The surface that the binder covers is built from two helices, with neighbouring strand and loop residues, and it mixes hydrophobic side chains with polar and charged ones. It belongs to an IclR family transcriptional regulator from Bacteroidota, and the sequence shown may be just one domain.

Target: MNKEIKKSDFVQSLEKGLNVINAFDMDHEQMTLSDVAKKVDLTRANARRILLTLQHLGYVTSLDGKLFSLTPKVLSLGYSYLSGLPFRELAQPYMQELAKEINESCSMSVLDNSDIVYIARVHTKRIMTISLGVGTRLPAHATSMGKVLLASMDPMEAAKLIGQMKFEELTPFTLSKNAFIQHLDVVRKQGWAISDQELEIGVRSIACPIRDKKGKVIAAINISGHASRVTLEDLVKKYLSALKDKVEKIEHALINL

Starting 63-residue minibinder: MKKKLSVKEYLEEYKKREGMKFDPNSDDPEDKKLIYHLASHEYYRGKMPGVTLEELFEFLDSL

All structures here are predicted, and every judgement of binding is computed from them rather than measured. Each mutant is made from the baseline, the best design so far, and compared with it. Substitutions are always in the binder, and target residues are labelled as such.

## Mutant 1: Leu34→Gly

Leu34 lies in binder helix 2. The starting design has no reliable placement on the target, so its contacts are unknown. With glycine here, the mutant ranks lower and is dropped. It cannot be placed either, though glycine may destabilize the helix.

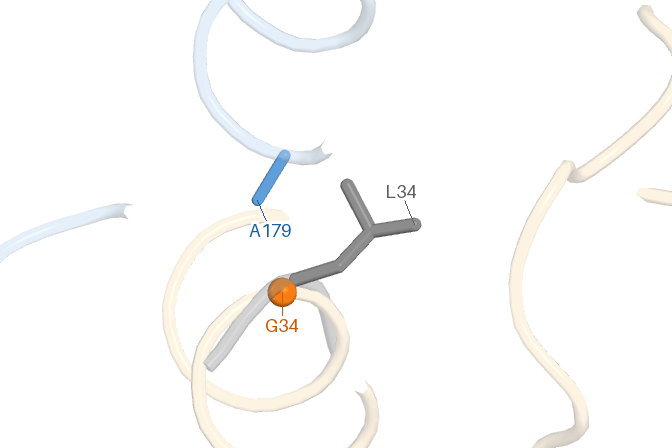
Leu34→Gly near target Ala179, with the old binder overlaid on the new pose, the old side chain gray, the new residue orange and the target blue. In every panel, a dashed line is a polar contact in that particular model; the text follows the consensus of the predictions, so the two can differ.

## Mutant 2: Lys33→Ala

Alanine replaces the neighbouring Lys33, whose partners are likewise unknown. The substitution is predicted to be harmless, but the binding mode stays uncertain and the baseline is unchanged.

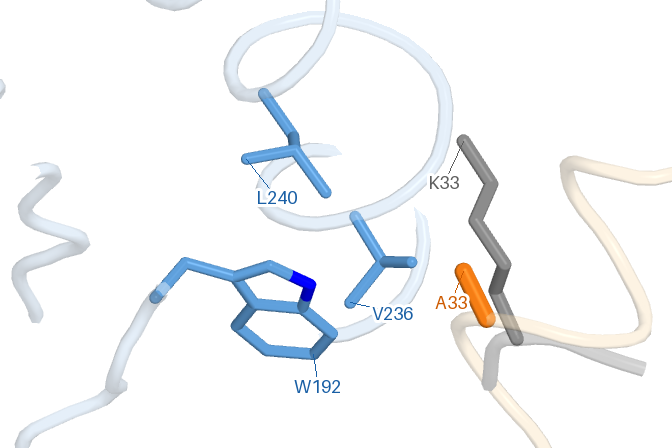
Lys33→Ala with target Trp192, Val236 and Leu240.

## Mutant 3: Asp31→Phe

Asp31, also in helix 2 and without assignable contacts, trades its charge for an aromatic ring. This is a poorer predicted binder and is set aside. There is no dependable interface to explain why.

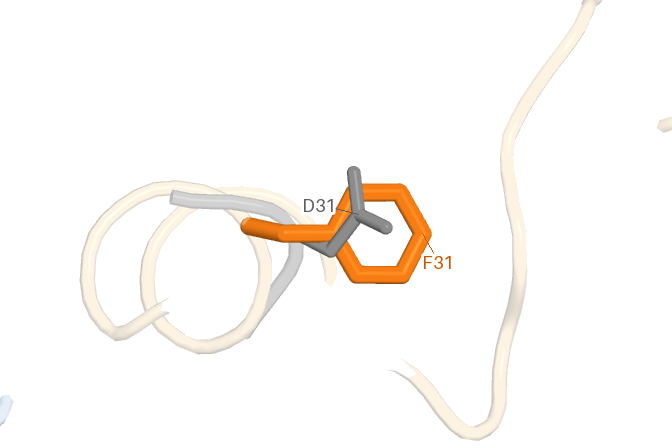
Asp31→Phe, with the old binder overlaid on the new pose and no target residue near enough to draw.

## Mutant 4: Asp31→Glu, Tyr36→Arg, His41→Gln

Three helix 2 residues, none with known partners, change together. The mutant ranks higher and becomes the baseline.

An interface is now defined. Glu31 forms a salt bridge with target Lys237, Arg36 rests against target Gln190, and Gln41 packs against and hydrogen-bonds to target Asp196. Glutamate's longer reach and glutamine's amide may suit these charged partners, but no single substitution can be credited.

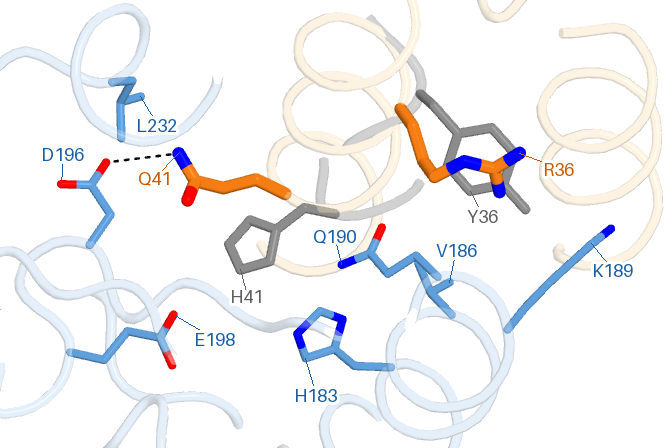
His41→Gln and Tyr36→Arg amid target residues including Gln190 and Asp196.

## Mutant 5: Arg36→Tyr

Arg36, which lies against target Gln190, reverts to tyrosine. The reversal is predicted to be tolerated, with no gain, so arginine stays.

Tyr36 touches target Val186 and Gln190, while binder Leu60 loses contact with that valine. The previous improvement therefore probably owes more to position 31, position 41 or both.

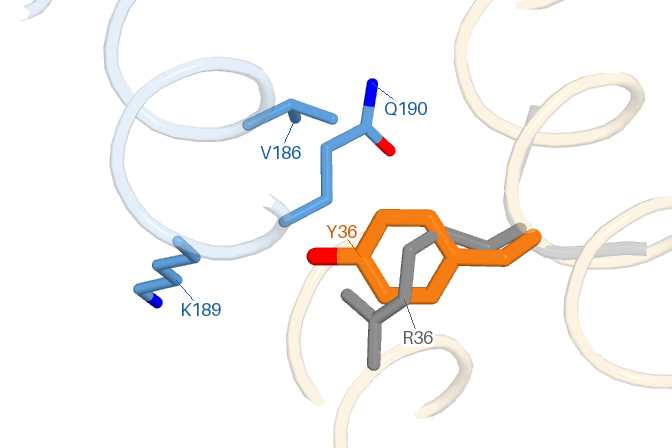
Arg36→Tyr beside target Val186, Lys189 and Gln190.

## Mutant 6: Tyr44→Arg

Tyr44, in helix 2, sits against target Ala179, Gln182, His183 and Val186 and hydrogen-bonds to the backbone of that glutamine. Arginine here is predicted to be harmful and is not kept.

The binder can no longer be placed reliably. A flexible, charged chain is probably a poor replacement for a ring on this partly nonpolar patch.

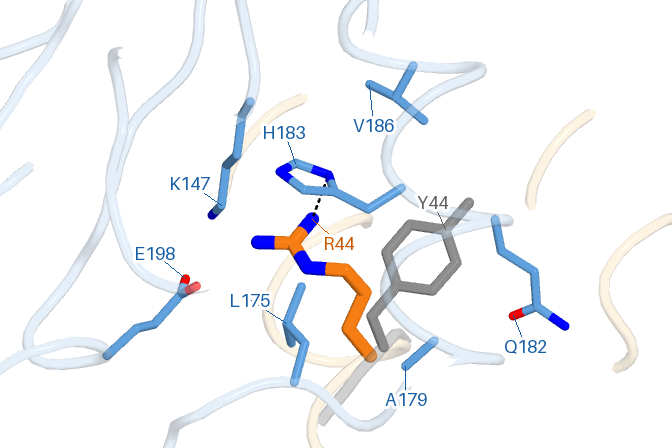
Tyr44→Arg with target residues including Ala179, Gln182, His183 and Val186.

## Mutant 7: Leu34→His

In the baseline, Leu34 nestles against target Glu233, Val236 and Lys237. The histidine mutant ranks far lower, and leucine remains.

The pose becomes uncertain. Leucine plausibly suits the valine and the hydrocarbon stems of the two charged residues better than a polar ring does.

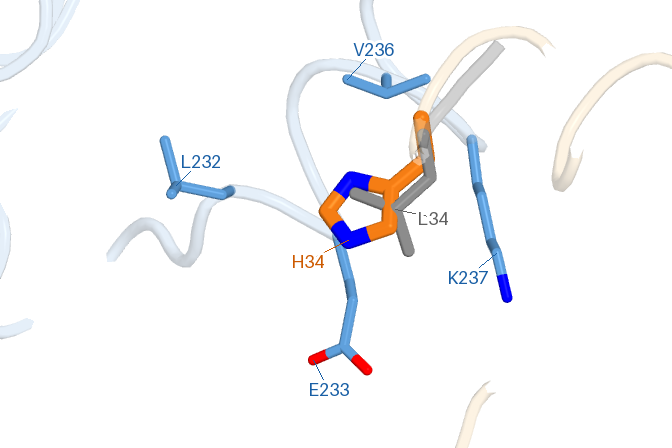
Leu34→His, overlaid on the earlier pose, with target Leu232, Glu233, Val236 and Lys237.

## Mutant 8: Glu31→Gln, Lys33→Leu, Leu53→Ile

Glu31 pairs with target Lys237, Lys33 sits near the like charge of target Lys244, and Leu53 in helix 3 contacts target Gln182. Changing all three gives a poorer predicted binder, which is discarded.

No clear binding mode remains. Losing the salt bridge is one possible cause, although the three effects cannot be separated.

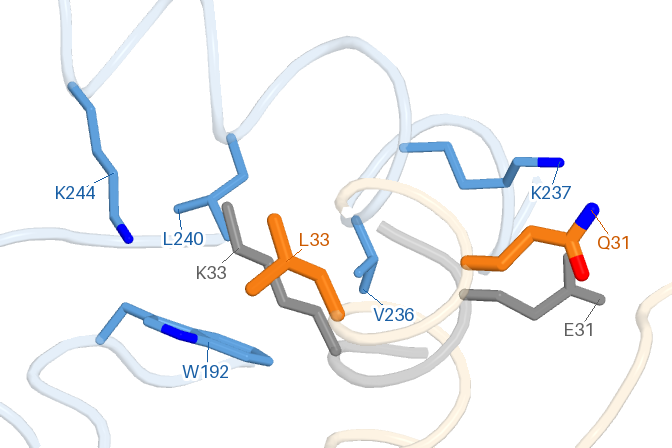
Lys33→Leu and Glu31→Gln with target Trp192, Val236, Lys237, Leu240 and Lys244.

## Mutant 9: Gln41→Lys

Gln41 hydrogen-bonds to target Asp196, and lysine puts a positive charge in its place. The substitution is predicted to be severely damaging and is rejected.

The model offers no trustworthy pose. Opposite charges do not guarantee a useful pair, and this site may depend on the length and hydrogen-bonding geometry of the amide.

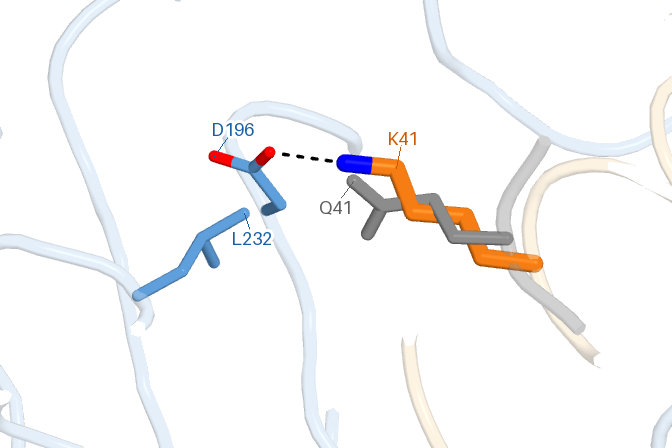
Gln41→Lys beside target Asp196 and Leu232.

## Mutant 10: Leu53→Thr

Leu53, which leans on target Gln182, becomes the smaller threonine. The mutant ranks about level, leaving the baseline as it is.

Thr53 only grazes the glutamine, and binder Tyr44 and Leu60 lose their packing against target Val186. Position 53 seems fairly permissive.

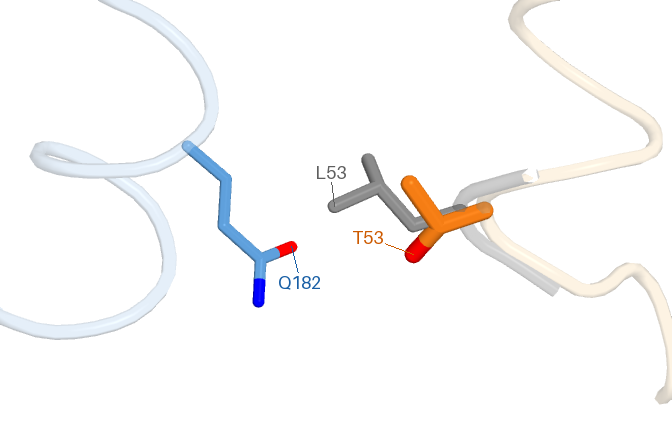
Leu53→Thr next to target Gln182.

## Mutant 11: Glu13→Leu, Glu30→Pro, Tyr44→Phe

Glu13 in helix 1 has no consistent target contact, Glu30 in helix 2 brushes target Val236 and Lys237, and Tyr44 covers the patch around target His183. The combination is a far poorer predicted binder and is not carried forward.

Its placement is unresolved. Proline could disturb helix 2, but this mutant alone cannot assign the blame.

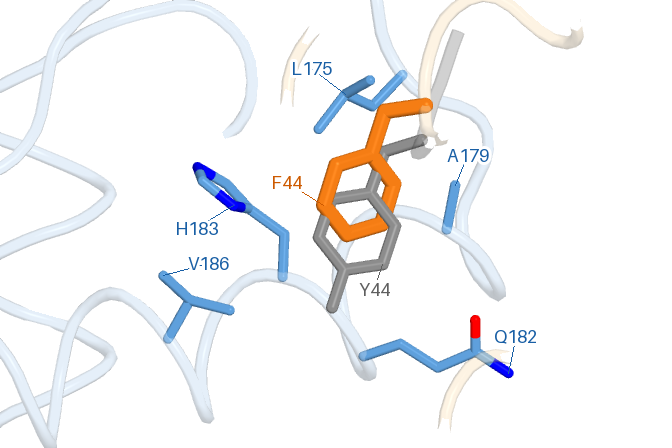
Tyr44→Phe, overlaid on the earlier pose, with target Leu175, Ala179, Gln182, His183 and Val186.

## Mutant 12: Tyr44→Phe

Now the only change removes the hydroxyl from Tyr44, the residue that hydrogen-bonds to the backbone of target Gln182. This mutant is a far better predicted binder and becomes the baseline.

Phe44 loses the hydrogen bond but still packs against target Ala179, Gln182, His183 and Val186. Perhaps that bond does not repay the cost of stripping water from the hydroxyl. The result also points to Glu13→Leu, Glu30→Pro or both as the problem in mutant 11.

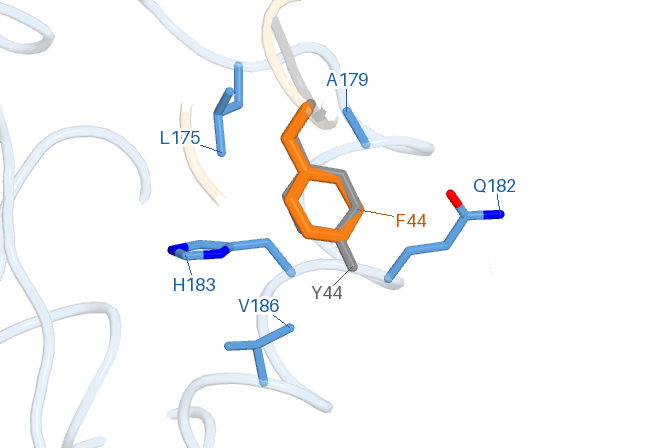
Tyr44→Phe among target Leu175, Ala179, Gln182, His183 and Val186.

## Mutant 13: Phe44→Pro

Proline replaces the aromatic ring covering that same patch. The change is predicted to be very harmful, so Phe44 stays.

The binder loses its defined position. Proline offers less surface and lacks a backbone NH, so it probably compromises both packing and helix.

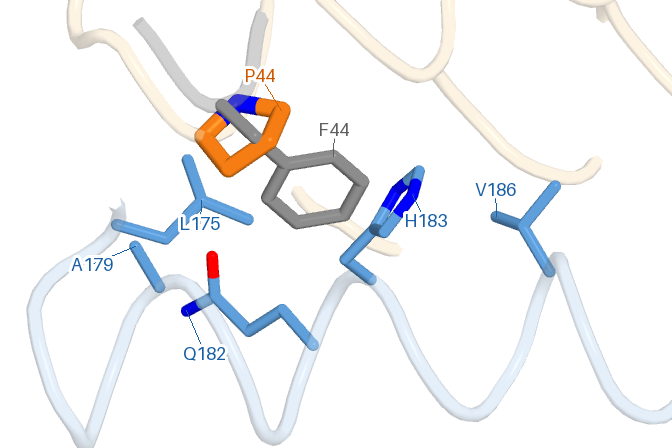
Phe44→Pro with target Leu175, Ala179, Gln182, His183 and Val186.

## Mutant 14: Tyr14→Trp

Tyr14, in helix 1, makes only glancing contact with target Leu232. With tryptophan, the design ranks far lower and is dropped.

Trp14 has no persistent target partner, and the contacts do not explain so large a loss. The bulkier ring might upset the binder's own fold.

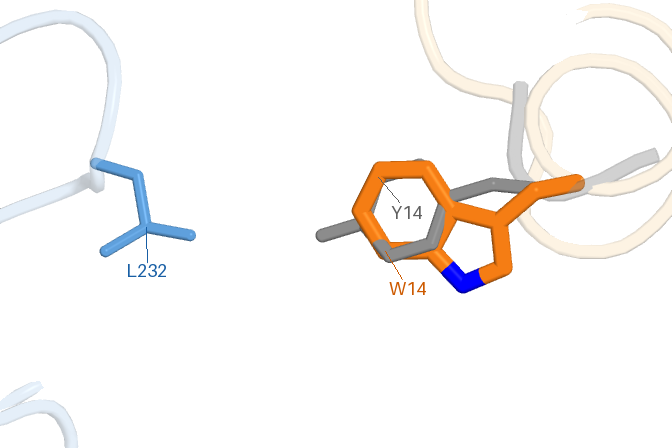
Tyr14→Trp near target Leu232.

## Mutant 15: Lys33→Ala

Lys33, close to target Lys244 in this baseline, is shortened to alanine. The substitution is predicted to be advantageous and joins the baseline.

Ala33 just skims target Trp192 and Val236, so relief of charge repulsion is a likelier cause than added packing. The same substitution is neutral in mutant 2, suggesting that it matters only once an interface is established.

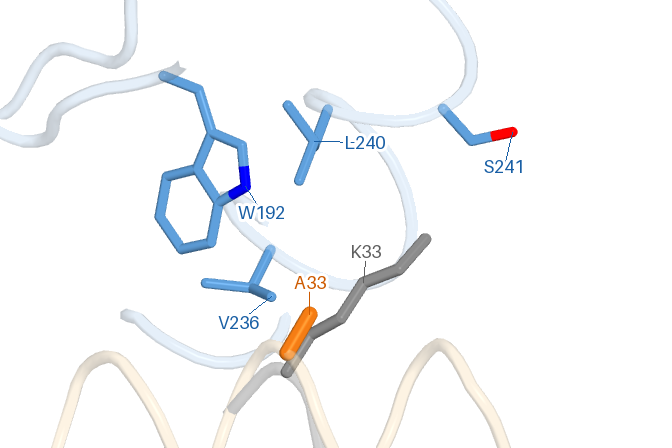
Lys33→Ala with target Trp192, Val236, Leu240 and Ser241.

## Mutant 16: Pro24→Val, Glu30→Ala, Phe57→Tyr

Pro24 is a loop residue without lasting target contact. Glu30 now rests on target Lys237, and Phe57 in helix 3 covers target Asp185, Val186 and Lys189. Together the substitutions are predicted to be tolerated, but they bring no gain and are not adopted.

Val24 finds no regular partner, Ala30 keeps the lysine contact, and Tyr57 hydrogen-bonds to target Asp185. That bond may offset lost packing.

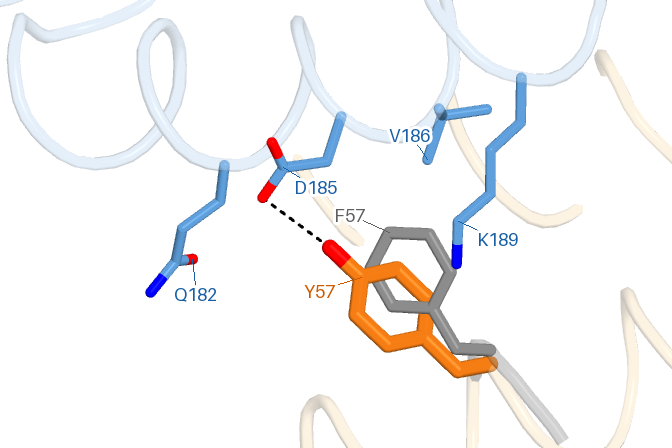
Phe57→Tyr beside target Gln182, Asp185, Val186 and Lys189.

## Mutant 17: Glu30→Ala, Phe44→Leu, Arg45→Gly

Glu30 touches target Lys237, and Phe44 occupies the patch around target His183. Arg45, also in helix 2, lies against target Phe173, forms a salt bridge with target Asp196 and hydrogen-bonds to its backbone. The triple mutant ranks far lower and is discarded.

No reliable pose survives. Since Ala30 is tolerated in mutant 16, suspicion falls on losing the ring, the arginine or both.

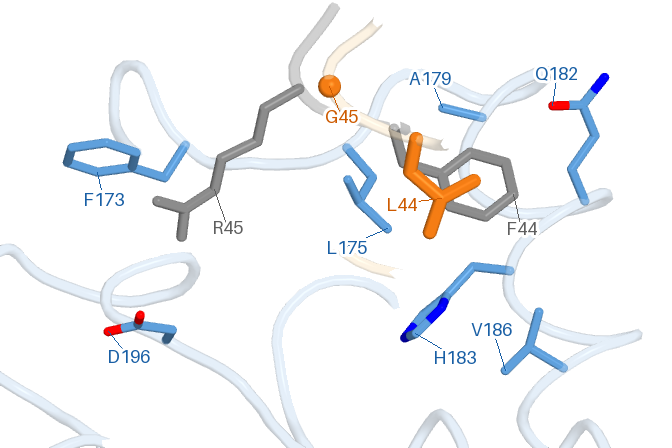
Phe44→Leu and Arg45→Gly with target residues including Phe173, His183, Val186 and Asp196.

## Mutant 18: Phe57→Gln

Phe57, spread across target Asp185, Val186 and Lys189, gives way to a polar amide. This is predicted to be damaging, and the baseline stands.

Gln57 hydrogen-bonds to target Lys189, but binder Asp61 loses its salt bridge to that lysine. Binder Met20 gains contact with target Glu233. The new interactions apparently fail to replace the ring and the ion pair.

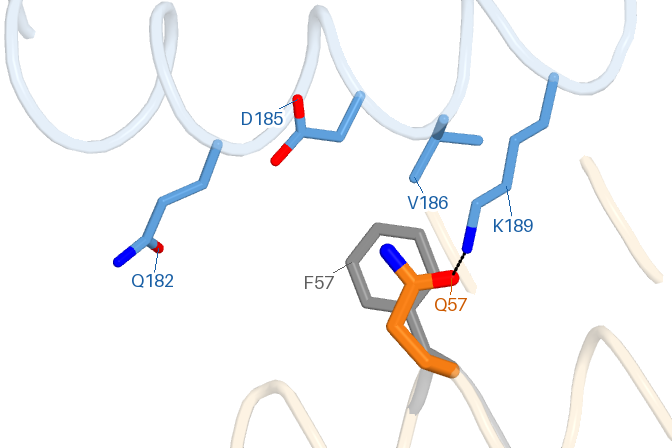
Phe57→Gln beside target Gln182, Asp185, Val186 and Lys189.

## What this target wants from a binder

The best design is mutant 15, a far better predicted binder than the start, with a confidently modelled interface. It carries Asp31→Glu, Lys33→Ala, Tyr36→Arg, His41→Gln and Tyr44→Phe.

Final sequence: MKKKLSVKEYLEEYKKREGMKFDPNSDDPEEKALIRHLASQEYFRGKMPGVTLEELFEFLDSL

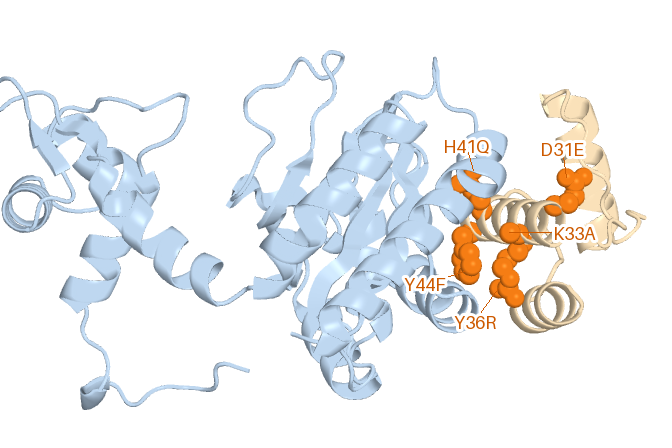
The final complex, with the target pale blue, the binder pale orange and side chains that differ from the start as orange spheres.

Binder helix 2 carries most of the interface. The predictions favor phenylalanine at 44 against target Ala179, Gln182, His183 and Val186, leucine at 34 against target Val236, and a small, neutral alanine at 33. They also favor keeping Gln41 and Arg45 at target Asp196 and Glu31 opposite target Lys237, although the last two binder residues are tested only in combinations. Binder His37 contacts target Trp192, Ile194 and Leu232 but is never varied.

On helix 3, the predictions favor an aromatic ring at 57, with Asp61 paired to target Lys189. Binder positions 36 and 53 allow some variation. The models argue against glycine or histidine at 34, lysine at 41, arginine or proline at 44, tryptophan at 14, glutamine at 57, and a positive charge at 33 facing target Lys244.